The binder covers a patch of the response regulator Rcp1 from Sporocytophaga where a helix runs beside a strand, with nearby loops and a second helix at the rim. Aromatic side chains share this surface with polar and charged ones. The binder is a nanobody of 117 residues.

Target: MDSLIDSMVKFKNVLLVDDDYVSNFIADHLLTKLDLCENLTFCRNGDEALKYLKSAGDDFPEVIFLDINMPVMDGFEFIETFQRLNLDKKKTRIIIYTSSFSPKDLEVLKNIGFNDFIIKPLTEEKLMNVLKLFSTN

Starting nanobody: EVQLVESGGGLVQTGGSLRLSCTASGSISRFVLMGWYRQVPGTQYELVAGIDLGGGAIYEDSVKGRFTISRDNAKNTLYLQMNSLKPEDTGMYYCAGQVYAQTGRSWGQGTQVTVSS

Here is the predicted structure of the unmutated complex.
């Protein structure tokens, strides 16, 4: 596990889209401790995230952790709009990051092309497994 | 742009106590996530304690039960009460805060805590 971390590229900008304070603190702790990103940004919901992304410029994230169960604009609405915006300047990867979801949610995610997800809480192992996929690709 | 200034660090014996303060140049109610981080030179920063706008707090396992984070919105100040200090608690302590939908977080300049055996 540690050798994979040593070989990985540090991300410049990472965005968490989640209204759960505990999840945000855990993610901040792990990404900071492992020195995996320069800037971590938090948005409470999909609408706030889209506004941020439209004005981000050079700060546009390389990775987005997205909770699908959010008030205002849920994660499915965010994904649909993000794909329509065609803003892939950084080849941004969206990682679904949620406390739970039904088999129905999983089928919806697979049908729109999302197969990479993390069930909360975030752990070093879960994070490294996702980043390992970035490293192999 | 809100500035954060820490105070309250110093030299203390094992088993002693310190109270760190972080005063903001503006209203801390704008920070939805605030926390205390520490670093021993040559190591990575670690979150010591975090607090949300509603007063919910989280702690690193090694300090749980010994440290208490709190915020006083009227005084624009974040606190860290540090009890039963150990030499392993020695490090530079930083106050930091995050406003949603802004790149990065605001950091203080740090205050040194040294725990002698």
């Amino acid at each position: 596990m540690d050798s994979l971390i040593d070989s990985m590229v540090k991300f410049k900008n990472v965005l968490l889209v989640d209204d759960d304070y505990v999840s945000n603190f855990i993610a901040d702790h792990l990404l900071t401790k492992l020195d995996l990103c320069e800037n971590l940004t938090f948005c409470r919901n999909g609408d706030e995230a889209l506004k941020y992304l439209k004005s981000a410029g050079d700060d546009f994230p390389e990775v987005i952790f997205l909770d699908i169960n959010m008030p205002v604009m849920d994660g499915f609405e965010f994904i649909e709009t993000f794909q329509r915006l065609n803003l892939d300047k950084k080849k941004t990867r969206i990682i679904i990051y949620t406390s739970s979801f039904s088999p129905k949610d999983l089928e919806v995610l697979k049908n729109i092309g999302f197969n990479d997800f993390i069930i909360k809480p975030l752990t070093e192992e879960k994070l490294m497994n996702v980043l390992k996929l970035f490293s192999t690709n | 742009e809100v500035q954060l200034v820490e105070s309250g660090g110093g030299l203390v014996q094992t088993g002693g106590s310190l109270r760190l303060s972080c005063t903001a140049s503006g209203s801390i109610s704008r920070f939805v996530l605030m926390g205390w981080y520490r670093q021993v030179p040559g190591t990575q920063y670690e979150l010591v304690a975090g607090i949300d706008l509603g007063g919910g707090a989280i702690y690193e396992d090694s300090v749980k039960g010994r440290f208490t984070i709190s915020r006083d919105n009227a005084k624009n100040t974040l606190y860290l009460q540090m009890n039963s200090l150990k030499p392993e608690d020695t490090g530079m302590y930083y106050c930091a805060g995050q406003v949603y939908a802004q790149t990065g977080r605001s950091w203080g300049q740090g205050t040194q805590v040294t725990v002698s055996s």

All structures and binding outcomes here are computed, not measured. Residues are numbered sequentially along each chain, not by an antibody scheme. Each trial makes one or more swaps in the parent, the best design so far, and is compared with it.

## Trial 1: Y100F

Binder Y100, in CDR3, rests against target Y21, F42, C43 and R44. Is binding predicted to be lost with Y100F?

Prediction: Yes, binding declines. The variant cannot be placed reliably on the target. Phenylalanine keeps the ring and lacks only the hydroxyl, which suggests that this group matters. It has no modelled hydrogen bond to the target, though, so the contacts leave the loss unexplained.

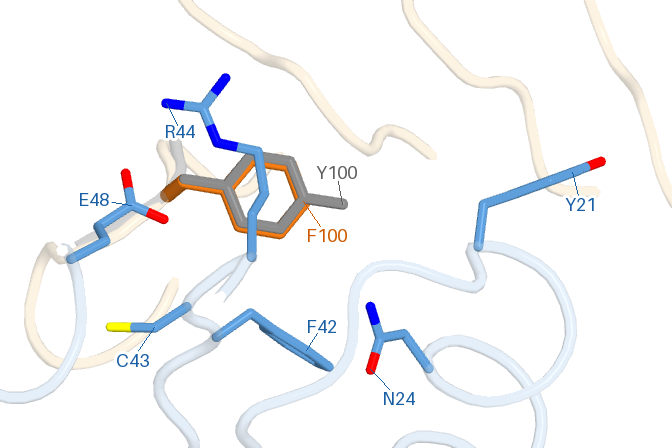
Y100F near target Y21, F42, C43 and R44, with the old side chain gray, the new one orange and target residues blue. In every panel, a dashed line is a polar contact in that particular model; the text counts only contacts that most of the models share.

## Trial 2: L33M

Binder L33, in CDR1, lies against target F25 and F42. Is the L33M variant predicted to improve on the parent?

Prediction: No, the two are roughly equal. Methionine keeps both aromatic contacts and also reaches target N24. One hydrophobic side chain seems to serve about as well as the other, and the parent keeps its leucine.

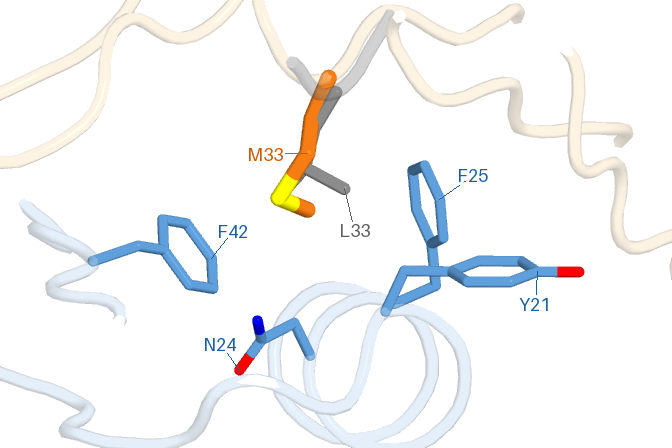
L33M with target N24, F25 and F42.

## Trial 3: G104F

Binder G104, in CDR3, only grazes target N39, L40 and T41. Would G104F be expected to tighten or loosen the grip on the target?

Prediction: Loosen it. No dependable binding arrangement emerges. There may be no room for a side chain beside the target strand, or the loop may need a backbone shape that glycine adopts most easily.

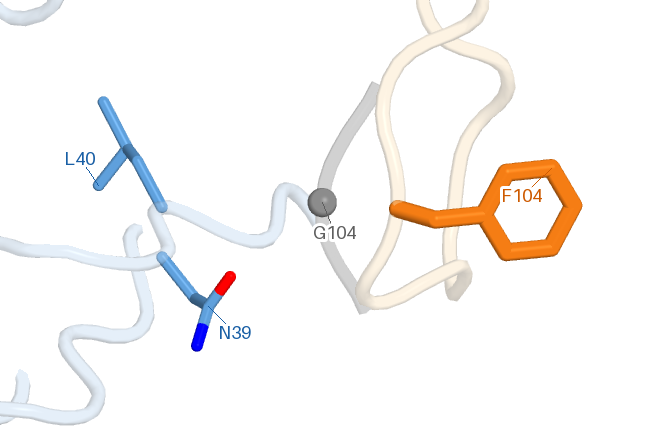
G104F beside target N39 and L40.

## Trial 4: I51H/A101K

Binder I51, in CDR2, brushes target F25. Binder A101, in CDR3, shares a backbone hydrogen bond with target F42 and touches target E48. Statement: I51H/A101K would impair predicted recognition of the target. True?

Prediction: True, recognition would be severely impaired. The variant finds no convincing position. Lysine might in principle pair with target E48, but its length could disrupt the close backbone contact, while histidine could unsettle the base of CDR2. Either swap, or both, may be responsible.

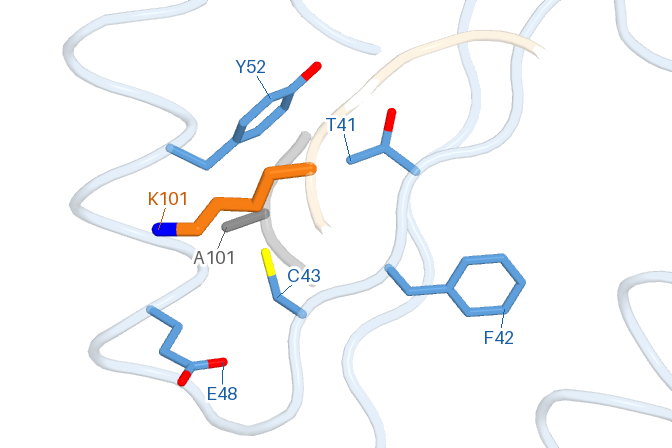
A101K, one of the two swaps, near target F42, E48 and Y52.

## Trial 5: G104N

Binder G104 sits at the edge of contact with target N39, L40 and T41. Is the G104N variant predicted to be the better binder?

Prediction: No, it is predicted worse, and its placement is uncertain. A modest polar side chain now fares poorly, as the large aromatic one did. The likeliest reading is that this spot needs glycine's smallness or flexibility.

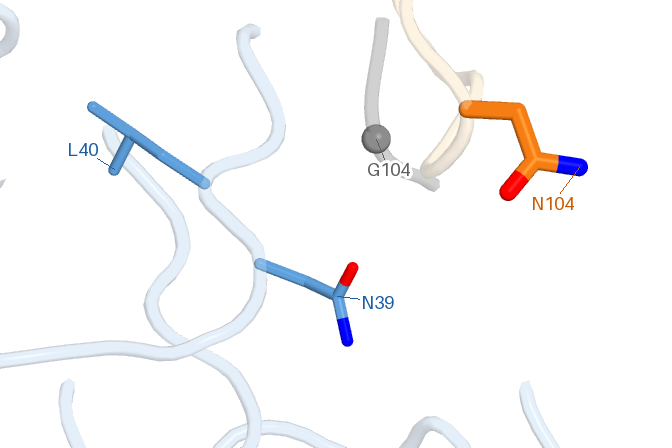
G104N next to target N39 and L40.

## Trial 6: I58T/Y100R

Binder I58, in CDR2, leans on target F25, and binder Y100 meets target Y21, F42, C43 and R44. Is binding predicted to be lost with I58T/Y100R?

Prediction: Yes, binding declines steeply. The modelled complex is too uncertain to yield contacts. Threonine offers target F25 less hydrophobic surface, and arginine trades a ring for a positive charge near target R44. Both could hurt, and this trial cannot separate them.

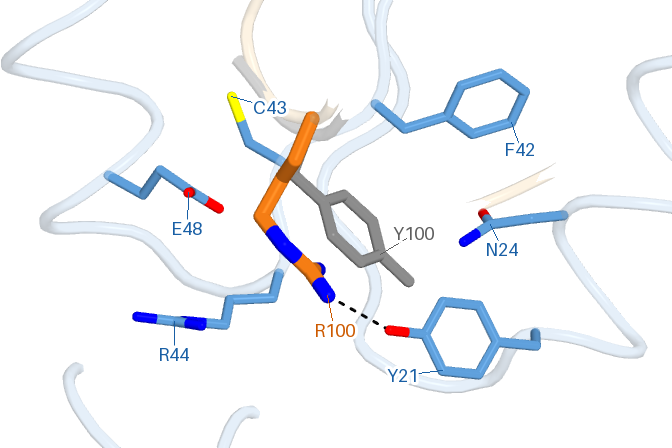
The Y100R swap of this pair, with target Y21, F42, R44 and E48.

## Trial 7: Y100L

The ring of binder Y100 spans target Y21, F42, C43 and R44. Is the Y100L variant predicted to be an improvement on the parent?

Prediction: No, it is a large step backward, with no trustworthy fit to the target. Hydrophobic character alone seems insufficient. Leucine costs more than phenylalanine did, suggesting that the flat ring supplies part of what is needed and the full tyrosine supplies more.

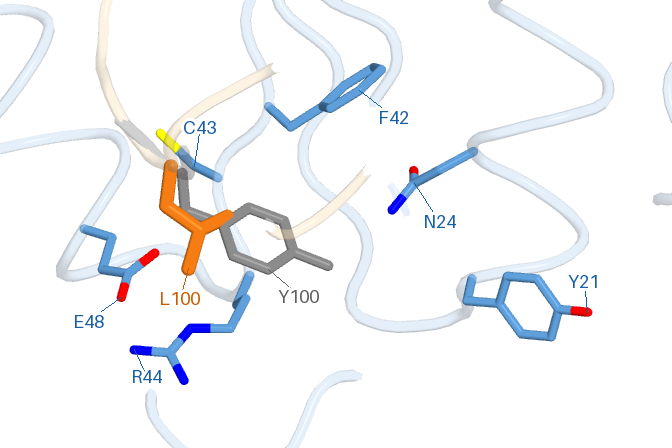
Y100L among target Y21, F42, C43 and R44.

## Trial 8: M34F/Y100G

Binder M34, in CDR1, has only marginal contact with target F25, while binder Y100 lies across target Y21, F42, C43 and R44. Would M34F/Y100G be expected to tighten or loosen the grip?

Prediction: Loosen it greatly. Where the variant would sit is unclear. Glycine removes the whole tyrosine side chain, and a loss fits the other swaps at that position. However, position 34 usually faces the nanobody core, so a bulky ring there could also contribute.

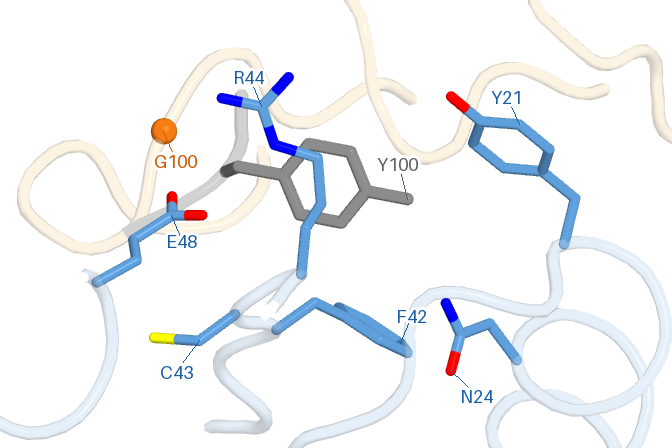
Y100G, one half of the pair, near target Y21, F42, C43 and R44.

## Trial 9: G56N/Q98Y

Binder G56, in CDR2, has no lasting contact with the target. Binder Q98, in CDR3, touches target F42. Statement: G56N/Q98Y would impair predicted recognition of the target. True?

Prediction: Not true; recognition would improve greatly, and this variant becomes the parent. Binder Y98 rests against target D28, L40 and F42 and hydrogen-bonds to D28, whereas binder N56 merely skims target F25. Elsewhere, binder D52 gains contact with target F25, and the backbone of binder G104 forms hydrogen bonds with the backbone of target L40 and with target T41.

Tyrosine plausibly suits this mixed spot, offering a ring to the hydrophobic residues and a hydroxyl to the aspartate. The contacts point toward Q98Y, but neither swap is tested alone, so the credit stays with the pair.

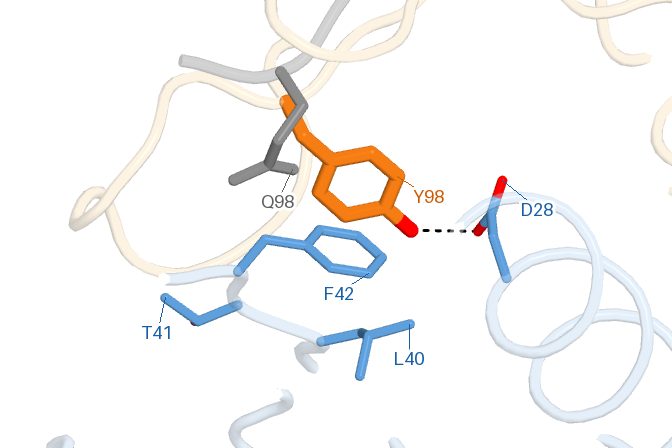
Q98Y with target D28, L40, T41 and F42.

## Trial 10: G104I/R105F

In the new parent's CDR3, binder G104 hydrogen-bonds through its backbone to target L40 and T41. Binder R105 forms a salt bridge with target D28 and a hydrogen bond with target T32. Is the G104I/R105F variant predicted to be the better binder?

Prediction: No, it is predicted far worse, and no reliable complex is obtained. Isoleucine may force the loop off the strand, in keeping with the earlier glycine swaps, and phenylalanine can make neither of arginine's polar bonds. Each swap's share of the loss is unknown.

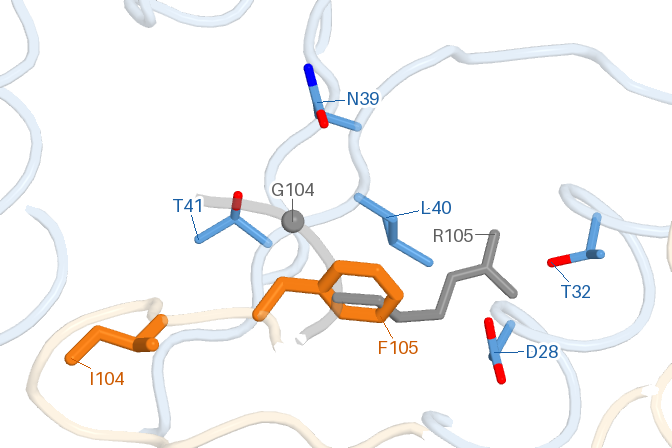
G104I/R105F overlaid on the parent's pose, with target D28, T32, N39, L40 and T41.

## Trial 11: V32F

Binder V32, in CDR1, just reaches target Y21. Is binding predicted to be lost with V32F?

Prediction: No, binding is gained, and V32F is carried into the parent. Binder F32 settles against target F42, while binder L33 gives up its contact with that residue and binder N56 comes to rest on target Y21. The larger, nonpolar ring probably covers target F42 better than the previous arrangement did.

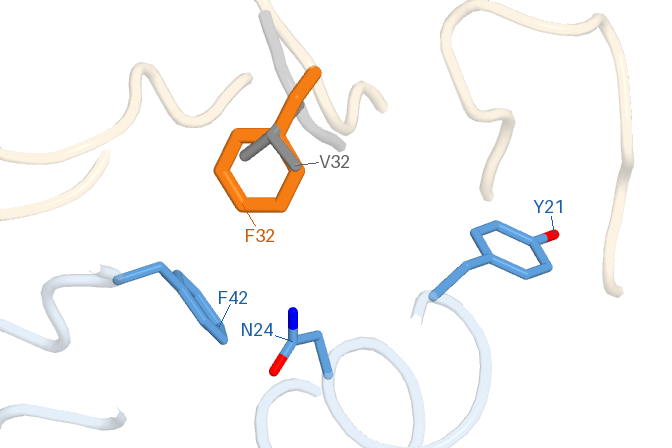
V32F near target Y21, N24 and F42.

## Trial 12: N56D

Binder N56, in CDR2, now lies against target Y21. Is the N56D variant predicted to improve on the parent?

Prediction: No, they are roughly equal, so asparagine stays. Binder D56 leaves target Y21 and only brushes target F25, and binder L33 loses a contact with target N24. These shifts and the added charge make little difference, suggesting that position 56 is peripheral.

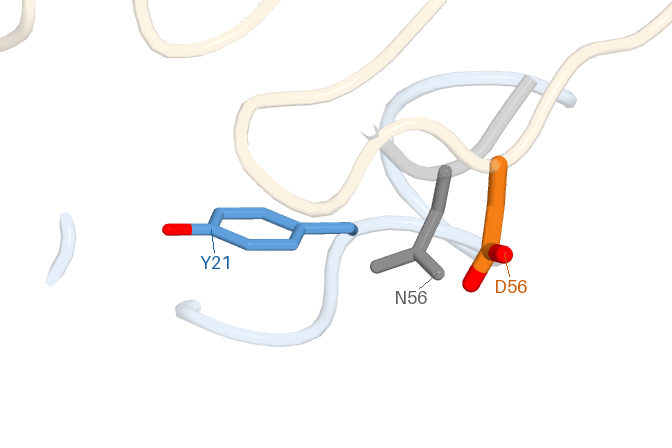
N56D beside target Y21.

## Trial 13: F32W

Binder F32, in CDR1, sits against target F42. Would F32W be expected to tighten or loosen the grip?

Prediction: Loosen it. Tryptophan keeps target F42 and adds target Y21 and N24. However, binder L33 loses target N24, and the framework residue Y37 no longer fits closely against target D28 and T32. The bigger ring may gain its own contacts by nudging the rest of the binder out of place.

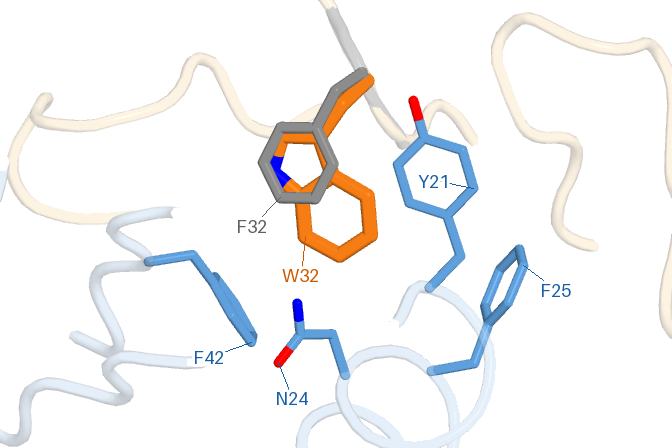
F32W with target Y21, N24, F25 and F42.

## Trial 14: F32Y

The parent still has F32, whose ring meets target F42. Statement: F32Y would impair predicted recognition of the target. True?

Prediction: True, recognition would be impaired. Binder Y32 retains target F42, and both touches and hydrogen-bonds to target N24, so the contacts alone do not account for the decline. Tyrosine and tryptophan are both larger than phenylalanine and both carry a polar group, which may fit this space poorly or be costly to bury.

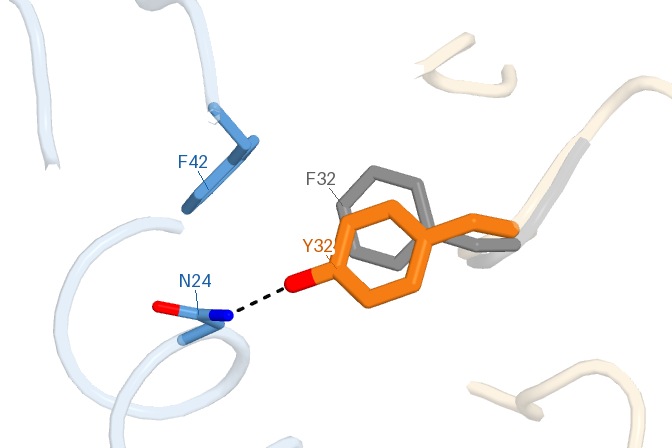
F32Y beside target N24 and F42.

## Trial 15: Y98F/Y100G

In CDR3, binder Y98 lies against target D28, L40 and F42 and hydrogen-bonds to D28. Binder Y100 covers target F42, C43 and R44. Is the Y98F/Y100G variant predicted to be the better binder?

Prediction: No, it is predicted far worse, with no credible placement on the target. The pair removes the hydroxyl from one tyrosine and the entire side chain from the other. Every variant lacking Y100 has fared worse, so this result cannot show how much the Y98 hydroxyl is worth.

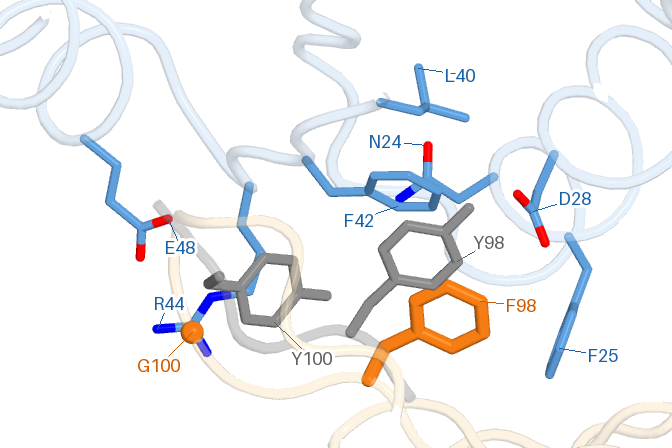
Y98F/Y100G among target D28, L40, F42 and R44.

## What the target wants

The best design overall is V32F/G56N/Q98Y. It is predicted to bind far better than the starting nanobody, and its interface is modelled with confidence.

Final nanobody: EVQLVESGGGLVQTGGSLRLSCTASGSISRFFLMGWYRQVPGTQYELVAGIDLGGNAIYEDSVKGRFTISRDNAKNTLYLQMNSLKPEDTGMYYCAGYVYAQTGRSWGQGTQVTVSS

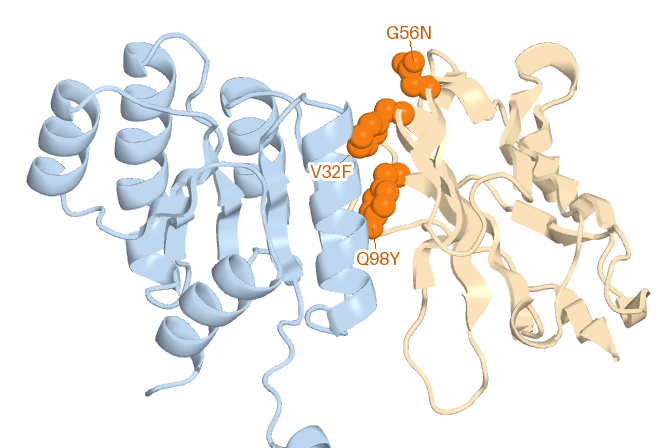
The whole final complex, with the target pale blue, the binder pale orange and the side chains that differ from the start as orange spheres.

The predictions favor aromatic rings around target F42, each of a particular kind: phenylalanine at binder position 32 and tyrosine at 100. Tyrosine at 98 also reaches target D28, though its benefit is seen only together with G56N.

They also favor a CDR3 backbone lying close to the target strand, with binder A101 bonded to target F42 and binder G104 to target L40 and T41. Glycine is preferred at 104, and a small residue is the cautious choice at 101.

Polar partners complete the modelled interface. Binder Y37 and R105 join Y98 at target D28, and binder T103 hydrogen-bonds to target Y52 and D59. Hydrophobic binder L33 and I58 cover target F25. Of these, only position 33 is tested alone, and it accepts methionine. At the rim, binder position 56 takes asparagine or aspartate about equally well.

The predictions argue against replacing binder Y100, adding a side chain at 104, or putting a larger, more polar ring at 32, even when it brings extra contacts.